A tryptophan just ahead of a pair of cysteines marks one edge of the binding site on this target, a protein of the thiol-disulfide isomerase and thioredoxin family from Alcaligenaceae.

Target sequence: MPVYTPVSAPAATLAAADAPPSLVVCYCAEWCGTCREYLPPFEALSARHPEYRFAWVDIEEHPELLGDEDVENFPTVLVVREGTPLFYGTLLPHIGHLERLLQAGTPMQSGQPLPDIDALVRSLPAPQDLAGA

Starting antibody Fv: VH: EVQLVESGGVVVQPGGSLRLSCAASGFTFGSLMMSWVRQAPGKGLEWVSLISPSGSSIYYADSVKGRFTISRDNSKNSLYLQMSSLRAEDTALYYCASDYYFLEEELFDLEPVWGKGTTVTVSS VL: DIQMTQSPSSLSASVGDRVTITCQASQVIYFFLNWYQQKPGKAPKLLIYDADDLATGVPSRFSGSGSGTDFTFTISSLQPEDIATYYCQQMGSYSHTFGPGTKVDIK

Here is the predicted structure of the unmutated complex.
């Protein structure tokens, strides 16, 4: 189940010359019952979409990854495809809505302040680092 | 047989309180988001409140915030709406309705379940 | 709360006519929009979910389209049993707001 979590000592700089990121990031909190119920279907979705790197960010453990904007409702999800942000906002905990967003590939229709995507990428383990376990 | 049955609607004076109940049967109640929706006589549908399966996330329409409290008891397959500070504009037929499951396979195939409603009349 | 509008508020059409109803959200809701049918004295019935997906058992003459803020509901060939009020409902936030409804009658 390759759902990634941020590491405590992220890389100091952006990874060299890799392809533009494709990310699905869920921002949640451990005390949120909706978050705990959303995690299993989120993990199952990650298995069906290997073109994306799925990540789970606990907002209390990693508040620095939220950028300047508070997360007030859960789940809050960021979708980036090949470097292009497709969605950032609160979703209902209906995993089919997220899957449809991933399949559509349509950019956001209205602007929203985004988290720092480069900081997110730097904070996530590389896929090969997890495979070495 | 999948059912939602509302009860508790009566005539009540302005400023009064009332508790509505909704009993579920024939499906897994504890895995559903649940909502109350009302319809004033001759008017359209108005969403009132939503509660998550565990009860940990609760949302209200602006028109009822601070006056209504949604709750659930999963051991009794029951949803509740505690209404206080009732106003004439709260007069309506109140529906209990199921909402989306978290689990993918249940959600795609499941039609929302609606009750027949219970009538609340706020009249002096 | 996200505000929803519908047009028209009512319409009359002949059997076999194409009927179109529009719905607009006050902010972007992507494709998170449902369409309901309500006949007098009955609970609402889901027809379309997620803007364009037909609910189980619903006749194919019903369809939906749109995304973002602008959505369209269509009955390709109106039947007598389609006399009802039709509501859109946004699902883009936890405040699942309904549109004001469109009453459809047969001439």
């Amino acid at each position: 189940m390759p759902v990634y979590t941020p590491v405590s000592a992220p890389a100091a700089t952006l990874a060299a010359a890799d392809a533009p990121p494709s990310l699905v990031v869920c921002y949640c909190a451990e005390w949120c019952g909706t978050c705990r119920e959303y995690l299993p279907p989120f993990e199952a979705l990650s298995a069906r979409h290997p073109e994306y790197r799925f990540a789970w960010v606990d907002i209390e453990e990693h508040p620095e990854l939220l950028g300047d904007e508070d997360v007030e409702n859960f789940p809050t999800v960021l979708v980036v495809r090949e470097g292009t942000p497709l969605f950032y906002g609160t979703l209902l905990p209906h995993i089919g809505h997220l899957e449809r967003l991933l399949q559509a590939g349509t950019p956001m229709q209205s602007g929203q302040p985004l988290p720092d995507i480069d900081a997110l990428v730097r904070s996530l383990p590389a896929p090969q680092d997890l495979a070495g376990a | 047989e999948v059912q939602l049955v509302e009860s508790g609607g009566v005539v009540v004076q302005p400023g009064g309180s009332l508790r509505l109940s909704c009993a579920a049967s024939g499906f897994t109640f504890g895995s559903l988001m649940m909502s109350w929706v009302r319809q004033a006589p001759g008017k359209g549908l108005e969403w009132v409140s939503l509660i998550s399966p565990s009860g940990s996330s609760i949302y209200y329409a602006d028109s009822v915030k601070g006056r209504f409290t949604i709750s659930r008891d999963n051991s009794k397959n029951s949803l509740y709406l505690q209404m206080s500070s009732l106003r004439a504009e709260d007069t309506a037929l109140y529906y209990c309705a199921s909402d989306y499951y978290f689990l993918e396979e249940e959600l795609f195939d499941l039609e929302p379940v609606w009750g027949k409603g219970t009538t609340v009349t706020v009249s002096s | 709360d996200i505000q929803m509008t519908q047009s028209p508020s009512s319409l009359s059409a002949s059997v076999g006519d194409r009927v179109t109803i529009t719905c607009q959200a006050s902010q972007v809701i992507y494709f998170f929009l449902n369409w309901y049918q309500q006949k007098p004295g009955k609970a609402p019935k889901l027809l379309i979910y997620d803007a364009d997906d037909l609910a189980t058992g619903v006749p194919s003459r019903f369809s939906g389209s749109g995304s973002g803020t602008d959505f369209t509901f269509t009955i390709s060939s109106l039947q007598p049993e389609d006399i009802a009020t039709y509501y859109c409902q946004q699902m883009g936030s936890y405040s699942h707001t309904f549109g004001p409804g469109t009453k459809v009658d047969i001439k």

All structures and outcomes here are computed, so statements about binding reflect the quality of a predicted interface, untested by experiment. Binder residues are marked HC (heavy chain) or LC (light chain), and unmarked residues belong to the target. Numbering runs sequentially along each chain, not by an antibody scheme.

In the starting design, our first baseline, CDR-L3 covers the target loop around L92 and P93. CDR-L1 and CDR-L2 meet the helix bearing H97, R100 and L101, while CDR-H2 reaches T34.

## Mutant 1

What happens with LC F31E and LC D50S?

Result: Predicted affinity falls sharply, and both are discarded. In the baseline, LC F31 lies against H97, R100 and L101, while LC D50 hydrogen-bonds to H97 and, through a backbone contact, R100. The mutant cannot be placed reliably on the target. Glutamate probably makes a poor substitute for a ring beside leucine, though either substitution could be responsible.

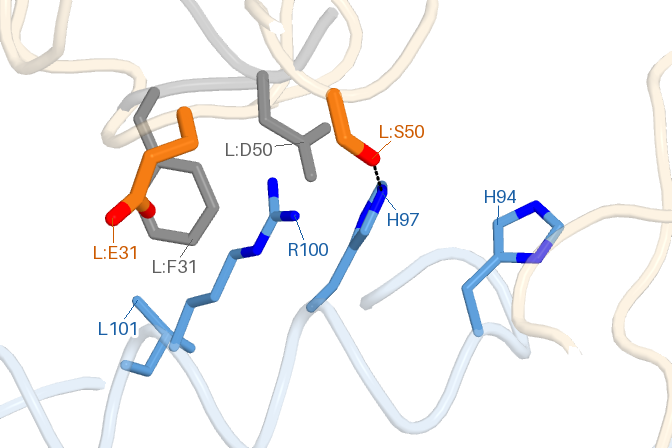
LC F31E and LC D50S near H97, R100 and L101, with old side chains gray, new ones orange and target residues blue. The close-ups each come from a single predicted structure, whose polar contacts are dashed; some don't hold up in repeat predictions, and the text doesn't count them.

## Mutant 2

How does HC S56Q fare together with LC F31N?

Result: There is a large fall in predicted affinity, so the baseline stands. HC S56 in CDR-H2 only grazes G33 and T34, whereas LC F31 covers part of a helix. Trading that ring for a small polar amide is the likelier cause, but no dependable model of the complex emerges to check this.

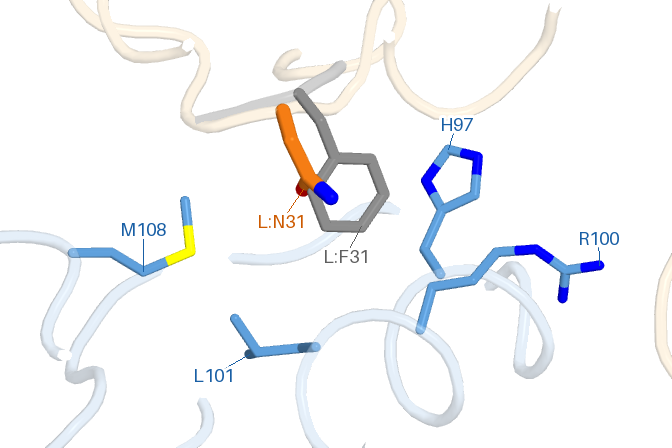
LC F31N beside H97, R100, L101 and M108.

## Mutant 3

What comes of combining HC S54P, HC F108L, LC F31Y and LC D52E?

Result: Predicted affinity falls steeply, and none is kept. Beforehand, HC S54 brushes G33 and E37, HC F108 has no lasting target contact, and LC D52 forms a salt bridge with R100. The new binding geometry is uncertain. Proline might distort CDR-H2, the hydroxyl at LC 31 might crowd the helix, or the longer acid might shift the salt bridge.

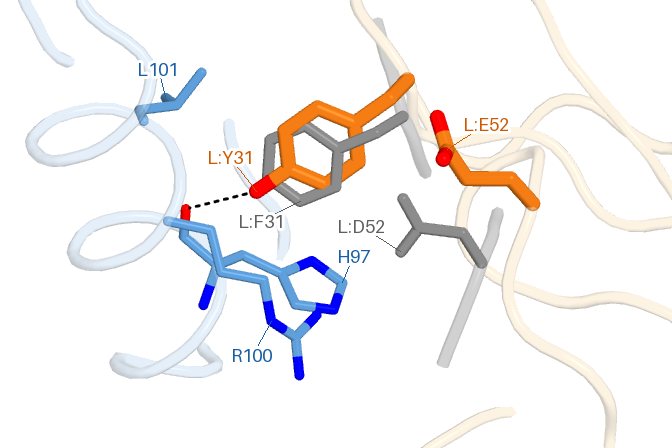
LC F31Y and LC D52E with H97, R100 and L101.

## Mutant 4

What do HC S52D, HC E104Q, LC F32Y and LC G92Y do together?

Result: The set is dropped after predicted affinity falls far below the baseline. LC F32 normally nestles against L91, H97 and L101. HC S52, HC E104 and LC G92 merely skim T34, I95 and T90, respectively. Added bulk in the light-chain loops could obstruct the fit, but with no trustworthy placement this remains a guess.

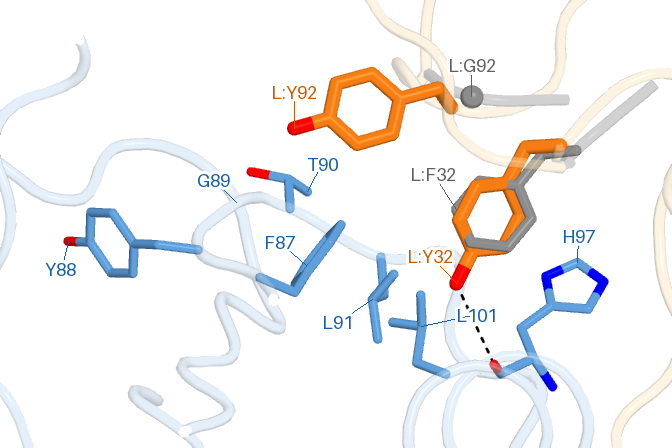
LC F32Y and LC G92Y near F87, T90, L91, H97 and L101.

## Mutant 5

What is the effect of LC H96L alone?

Result: Predicted affinity rises, and LC H96L enters the baseline. This CDR-L3 position rests against L92 before and after, and nonpolar leucine plausibly suits that partner better than polar histidine. Elsewhere, HC L103 gains contact with E37 and LC F31 loses contact with H97.

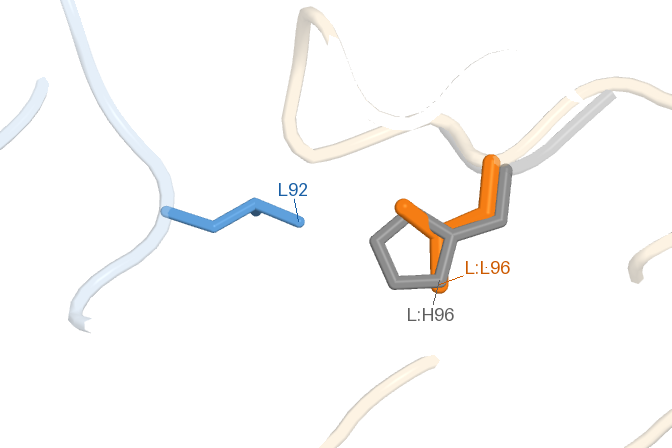
LC H96L next to L92.

## Mutant 6

How does the design respond to HC S52D and HC S54D?

Result: Both are carried forward, as predicted affinity rises. Where serine hardly reaches T34, HC D52 hydrogen-bonds to its side chain and backbone. HC S54, which hydrogen-bonds to E37 in the current baseline, gives way to an aspartate that forms a salt bridge with R36. HC Y101 now meets L92 and LC F31 regains H97, while HC S57 loses its bond to T34 and HC L103 leaves E37.

Carboxylates appear to suit this patch of hydrogen-bond donors and positive charge, though neither substitution is tested alone. HC S52D also occurs in mutant 4, a reminder that a rejected set says little about each member.

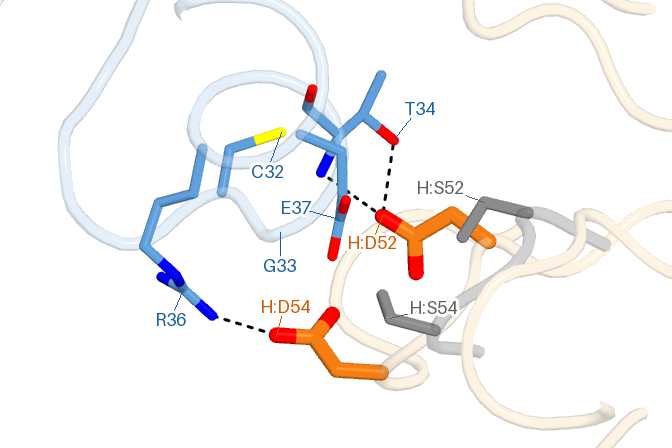
HC S52D and HC S54D near G33, T34, R36 and E37.

## Mutant 7

What follows from HC F108Y?

Result: Predicted affinity is about level, so phenylalanine stays. Neither ring at this CDR-H3 position touches the target consistently, which may be why the hydroxyl matters little. HC Y101 loses its contact with L92 at no evident cost.

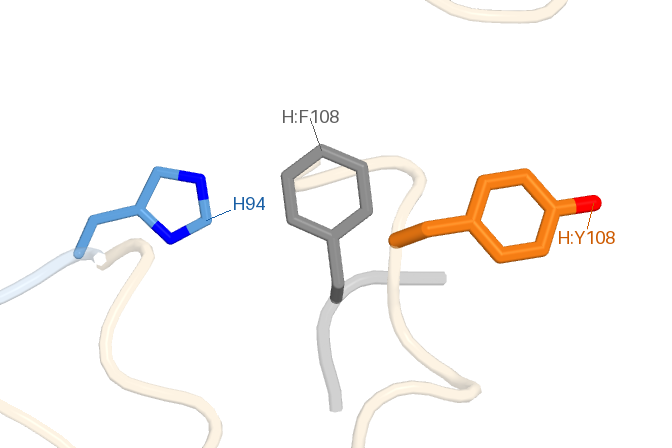
HC F108Y, shown with H94.

## Mutant 8

Where do LC F32Q, LC D50L, LC M91T and LC S93W lead?

Result: Predicted affinity falls a long way, and the baseline is retained. LC Q32 gives up the ring's packing against F87, L91, H97 and L101. LC L50 still touches H97 and R100, but without the hydrogen bonds. LC T91 keeps L92, and LC W93 only grazes Q112.

LC F31 also loses H97, and LC L96 loses L92. New contacts with C32 and M108 apparently cannot compensate. The missing aromatic ring is a plausible cause, but is not isolated here.

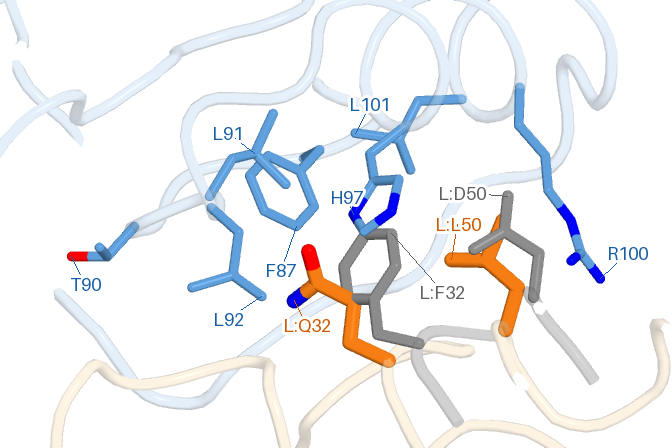
LC F32Q and LC D50L among F87, L91, H97, R100 and L101.

## Mutant 9

What does LC M91S do by itself?

Result: Predicted affinity falls, and methionine is kept. Its long side chain reaches from CDR-L3 to L92, whereas serine scarcely meets L92 or H97. HC D52 also loses its bond to the T34 backbone, although HC Y59 gains contact with N73. The likely lesson is that L92 needs nonpolar cover.

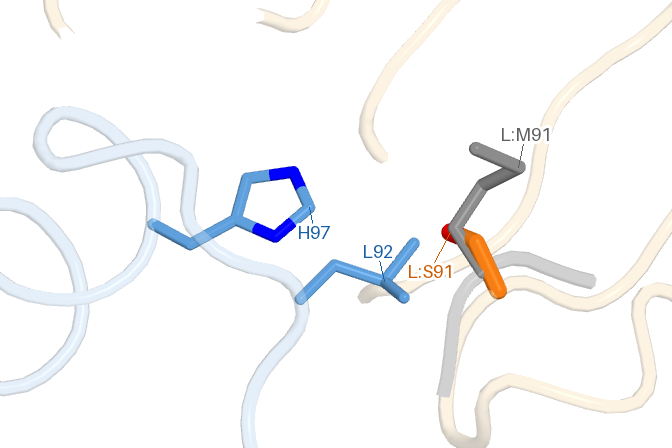
LC M91S beside L92 and H97.

## Mutant 10

How does lengthening an acid, LC D50E, play out?

Result: Little changes in predicted affinity, and aspartate remains. Glutamate at this CDR-L2 position replaces the hydrogen bond to H97 with packing, keeps the backbone hydrogen bond with R100, and adds a salt bridge to it. Gain and loss seem to cancel.

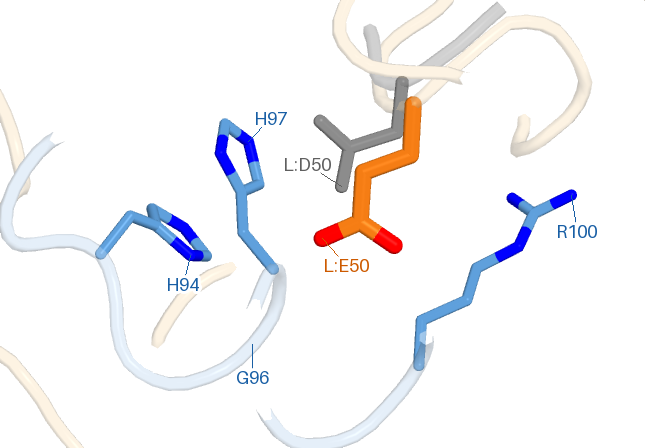
LC D50E near H94, G96, H97 and R100.

## Mutant 11

What about HC D54Y, HC Y101F, LC Y30W and LC F32W?

Result: With this set predicted affinity falls, so it is left behind. LC W30 keeps F87 and adds M108, while LC W32 keeps its packing and adds a hydrogen bond to H97. HC Y54 contacts G33 and hydrogen-bonds to E37, but forfeits the R36 salt bridge. HC F101 retains H94 without L92 or P93, and HC D52 loses its bond to the T34 backbone. The heavy-chain losses may outweigh the gains, though the tryptophans could carry costs too.

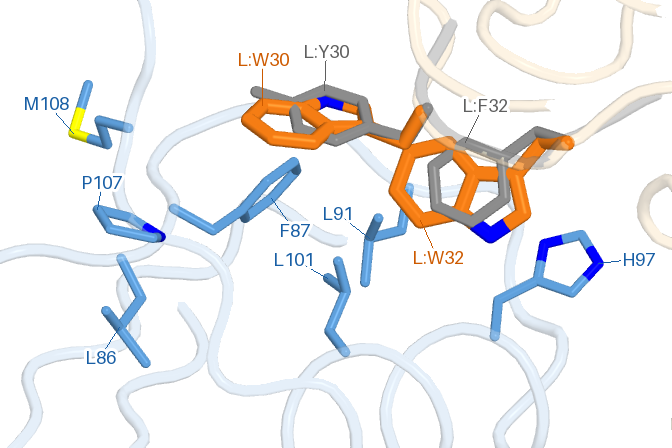
LC Y30W and LC F32W with F87, L91, H97, L101 and M108.

## Mutant 12

How does LC Y94W compare with the baseline?

Result: Tyrosine stays, because predicted affinity falls. From CDR-L3, LC Y94 touches N73, F74, T90, L92 and P93 and hydrogen-bonds to the F74 backbone. Tryptophan retains only L92 and P93, suggesting that tyrosine's shape and hydroxyl let it link the two target loops. Elsewhere, HC Y59 gains N73 and HC Y101 loses L92.

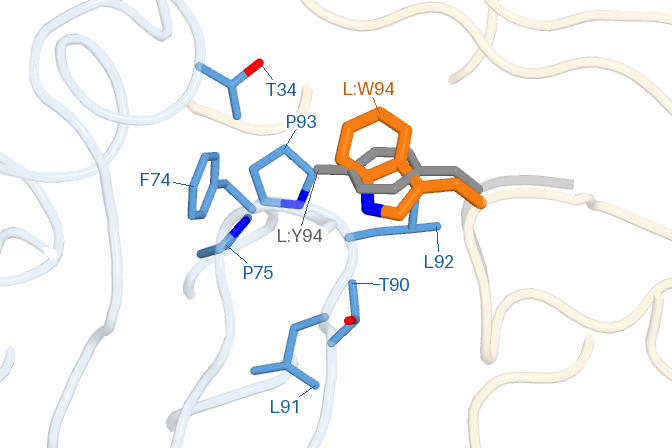
LC Y94W among F74, P75, T90, L92 and P93.

## Mutant 13

What happens on making HC S57Q?

Result: Predicted affinity rises, making this the new baseline. Serine in this CDR-H2 position just brushes C32 and T34. Glutamine lies against C32 and F74 and hydrogen-bonds to T34 and the F74 backbone, presumably because its longer side chain brings an amide within reach. HC D54 also engages G33 and HC Y59 bonds to N73, while HC Y101 leaves L92.

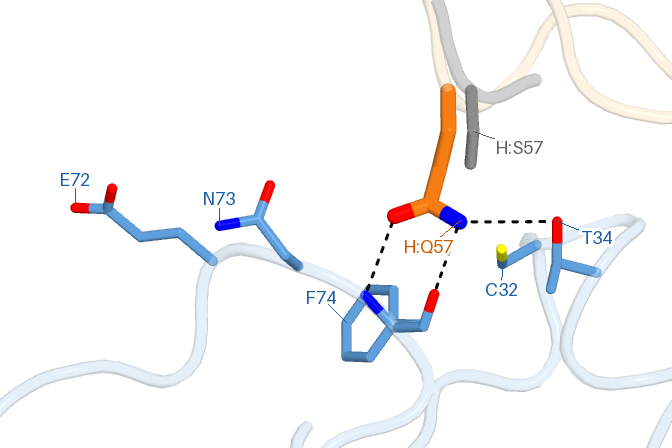
HC S57Q near C32, T34, N73 and F74.

## Mutant 14

What is the joint effect of HC M33L, HC Y101D, HC E106G and LC D53R?

Result: Predicted affinity rises, and all four are adopted. In CDR-H1, HC L33 keeps methionine's contact with P93 but loses T34. In CDR-H3, HC D101 gives up a faint touch on H94, and HC 106 has no stable target contact before or after. LC R53 replaces a salt bridge to R100 with a nearby like charge, which is normally unfavorable. These contacts do not explain the gain, and no single substitution can be credited.

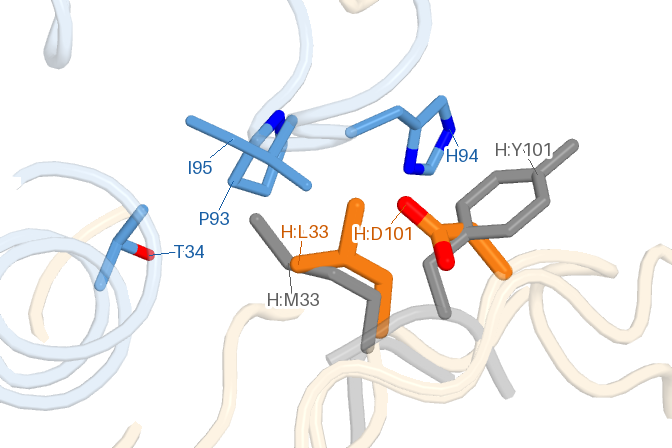
HC M33L and HC Y101D with T34, P93, H94 and I95.

## The resulting design

Mutant 14 is the best design overall, with predicted affinity far above the start. It carries HC M33L, HC S52D, HC S54D, HC S57Q, HC Y101D, HC E106G, LC D53R and LC H96L.

Final sequence: VH: EVQLVESGGVVVQPGGSLRLSCAASGFTFGSLLMSWVRQAPGKGLEWVSLIDPDGSQIYYADSVKGRFTISRDNSKNSLYLQMSSLRAEDTALYYCASDYDFLEEGLFDLEPVWGKGTTVTVSS VL: DIQMTQSPSSLSASVGDRVTITCQASQVIYFFLNWYQQKPGKAPKLLIYDADRLATGVPSRFSGSGSGTDFTFTISSLQPEDIATYYCQQMGSYSLTFGPGTKVDIK

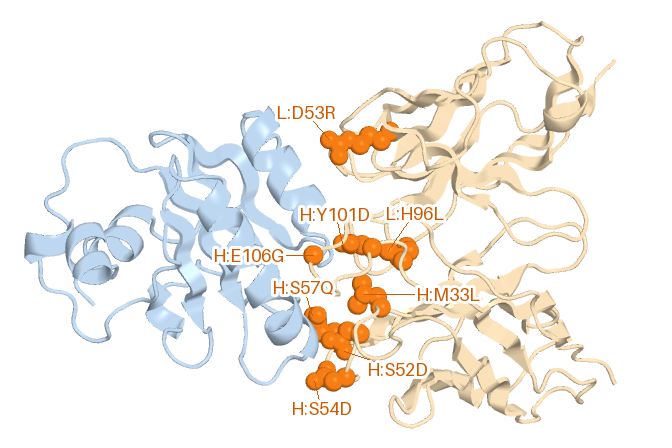
The whole final complex, with the target pale blue, the binder pale orange and side chains that differ from the start as orange spheres.

## What this target wants

The predictions favor nonpolar cover for L92, supplied by methionine at LC 91 and leucine at LC 96, with tyrosine at LC 94 reaching the F74 backbone. Around T34 and R36 they favor a polar CDR-H2, with aspartates at HC 52 and HC 54, judged as a pair, and glutamine at HC 57. Against H97, R100 and L101, the favored design keeps phenylalanines at LC 31 and LC 32 and acids at LC 50 and LC 52, with either acid tolerated at LC 50.

They argue against serine at LC 91 and tryptophan at LC 94. Replacing LC F31 or LC F32 also looks risky: predicted affinity falls in every such mutant, although each carries other substitutions too.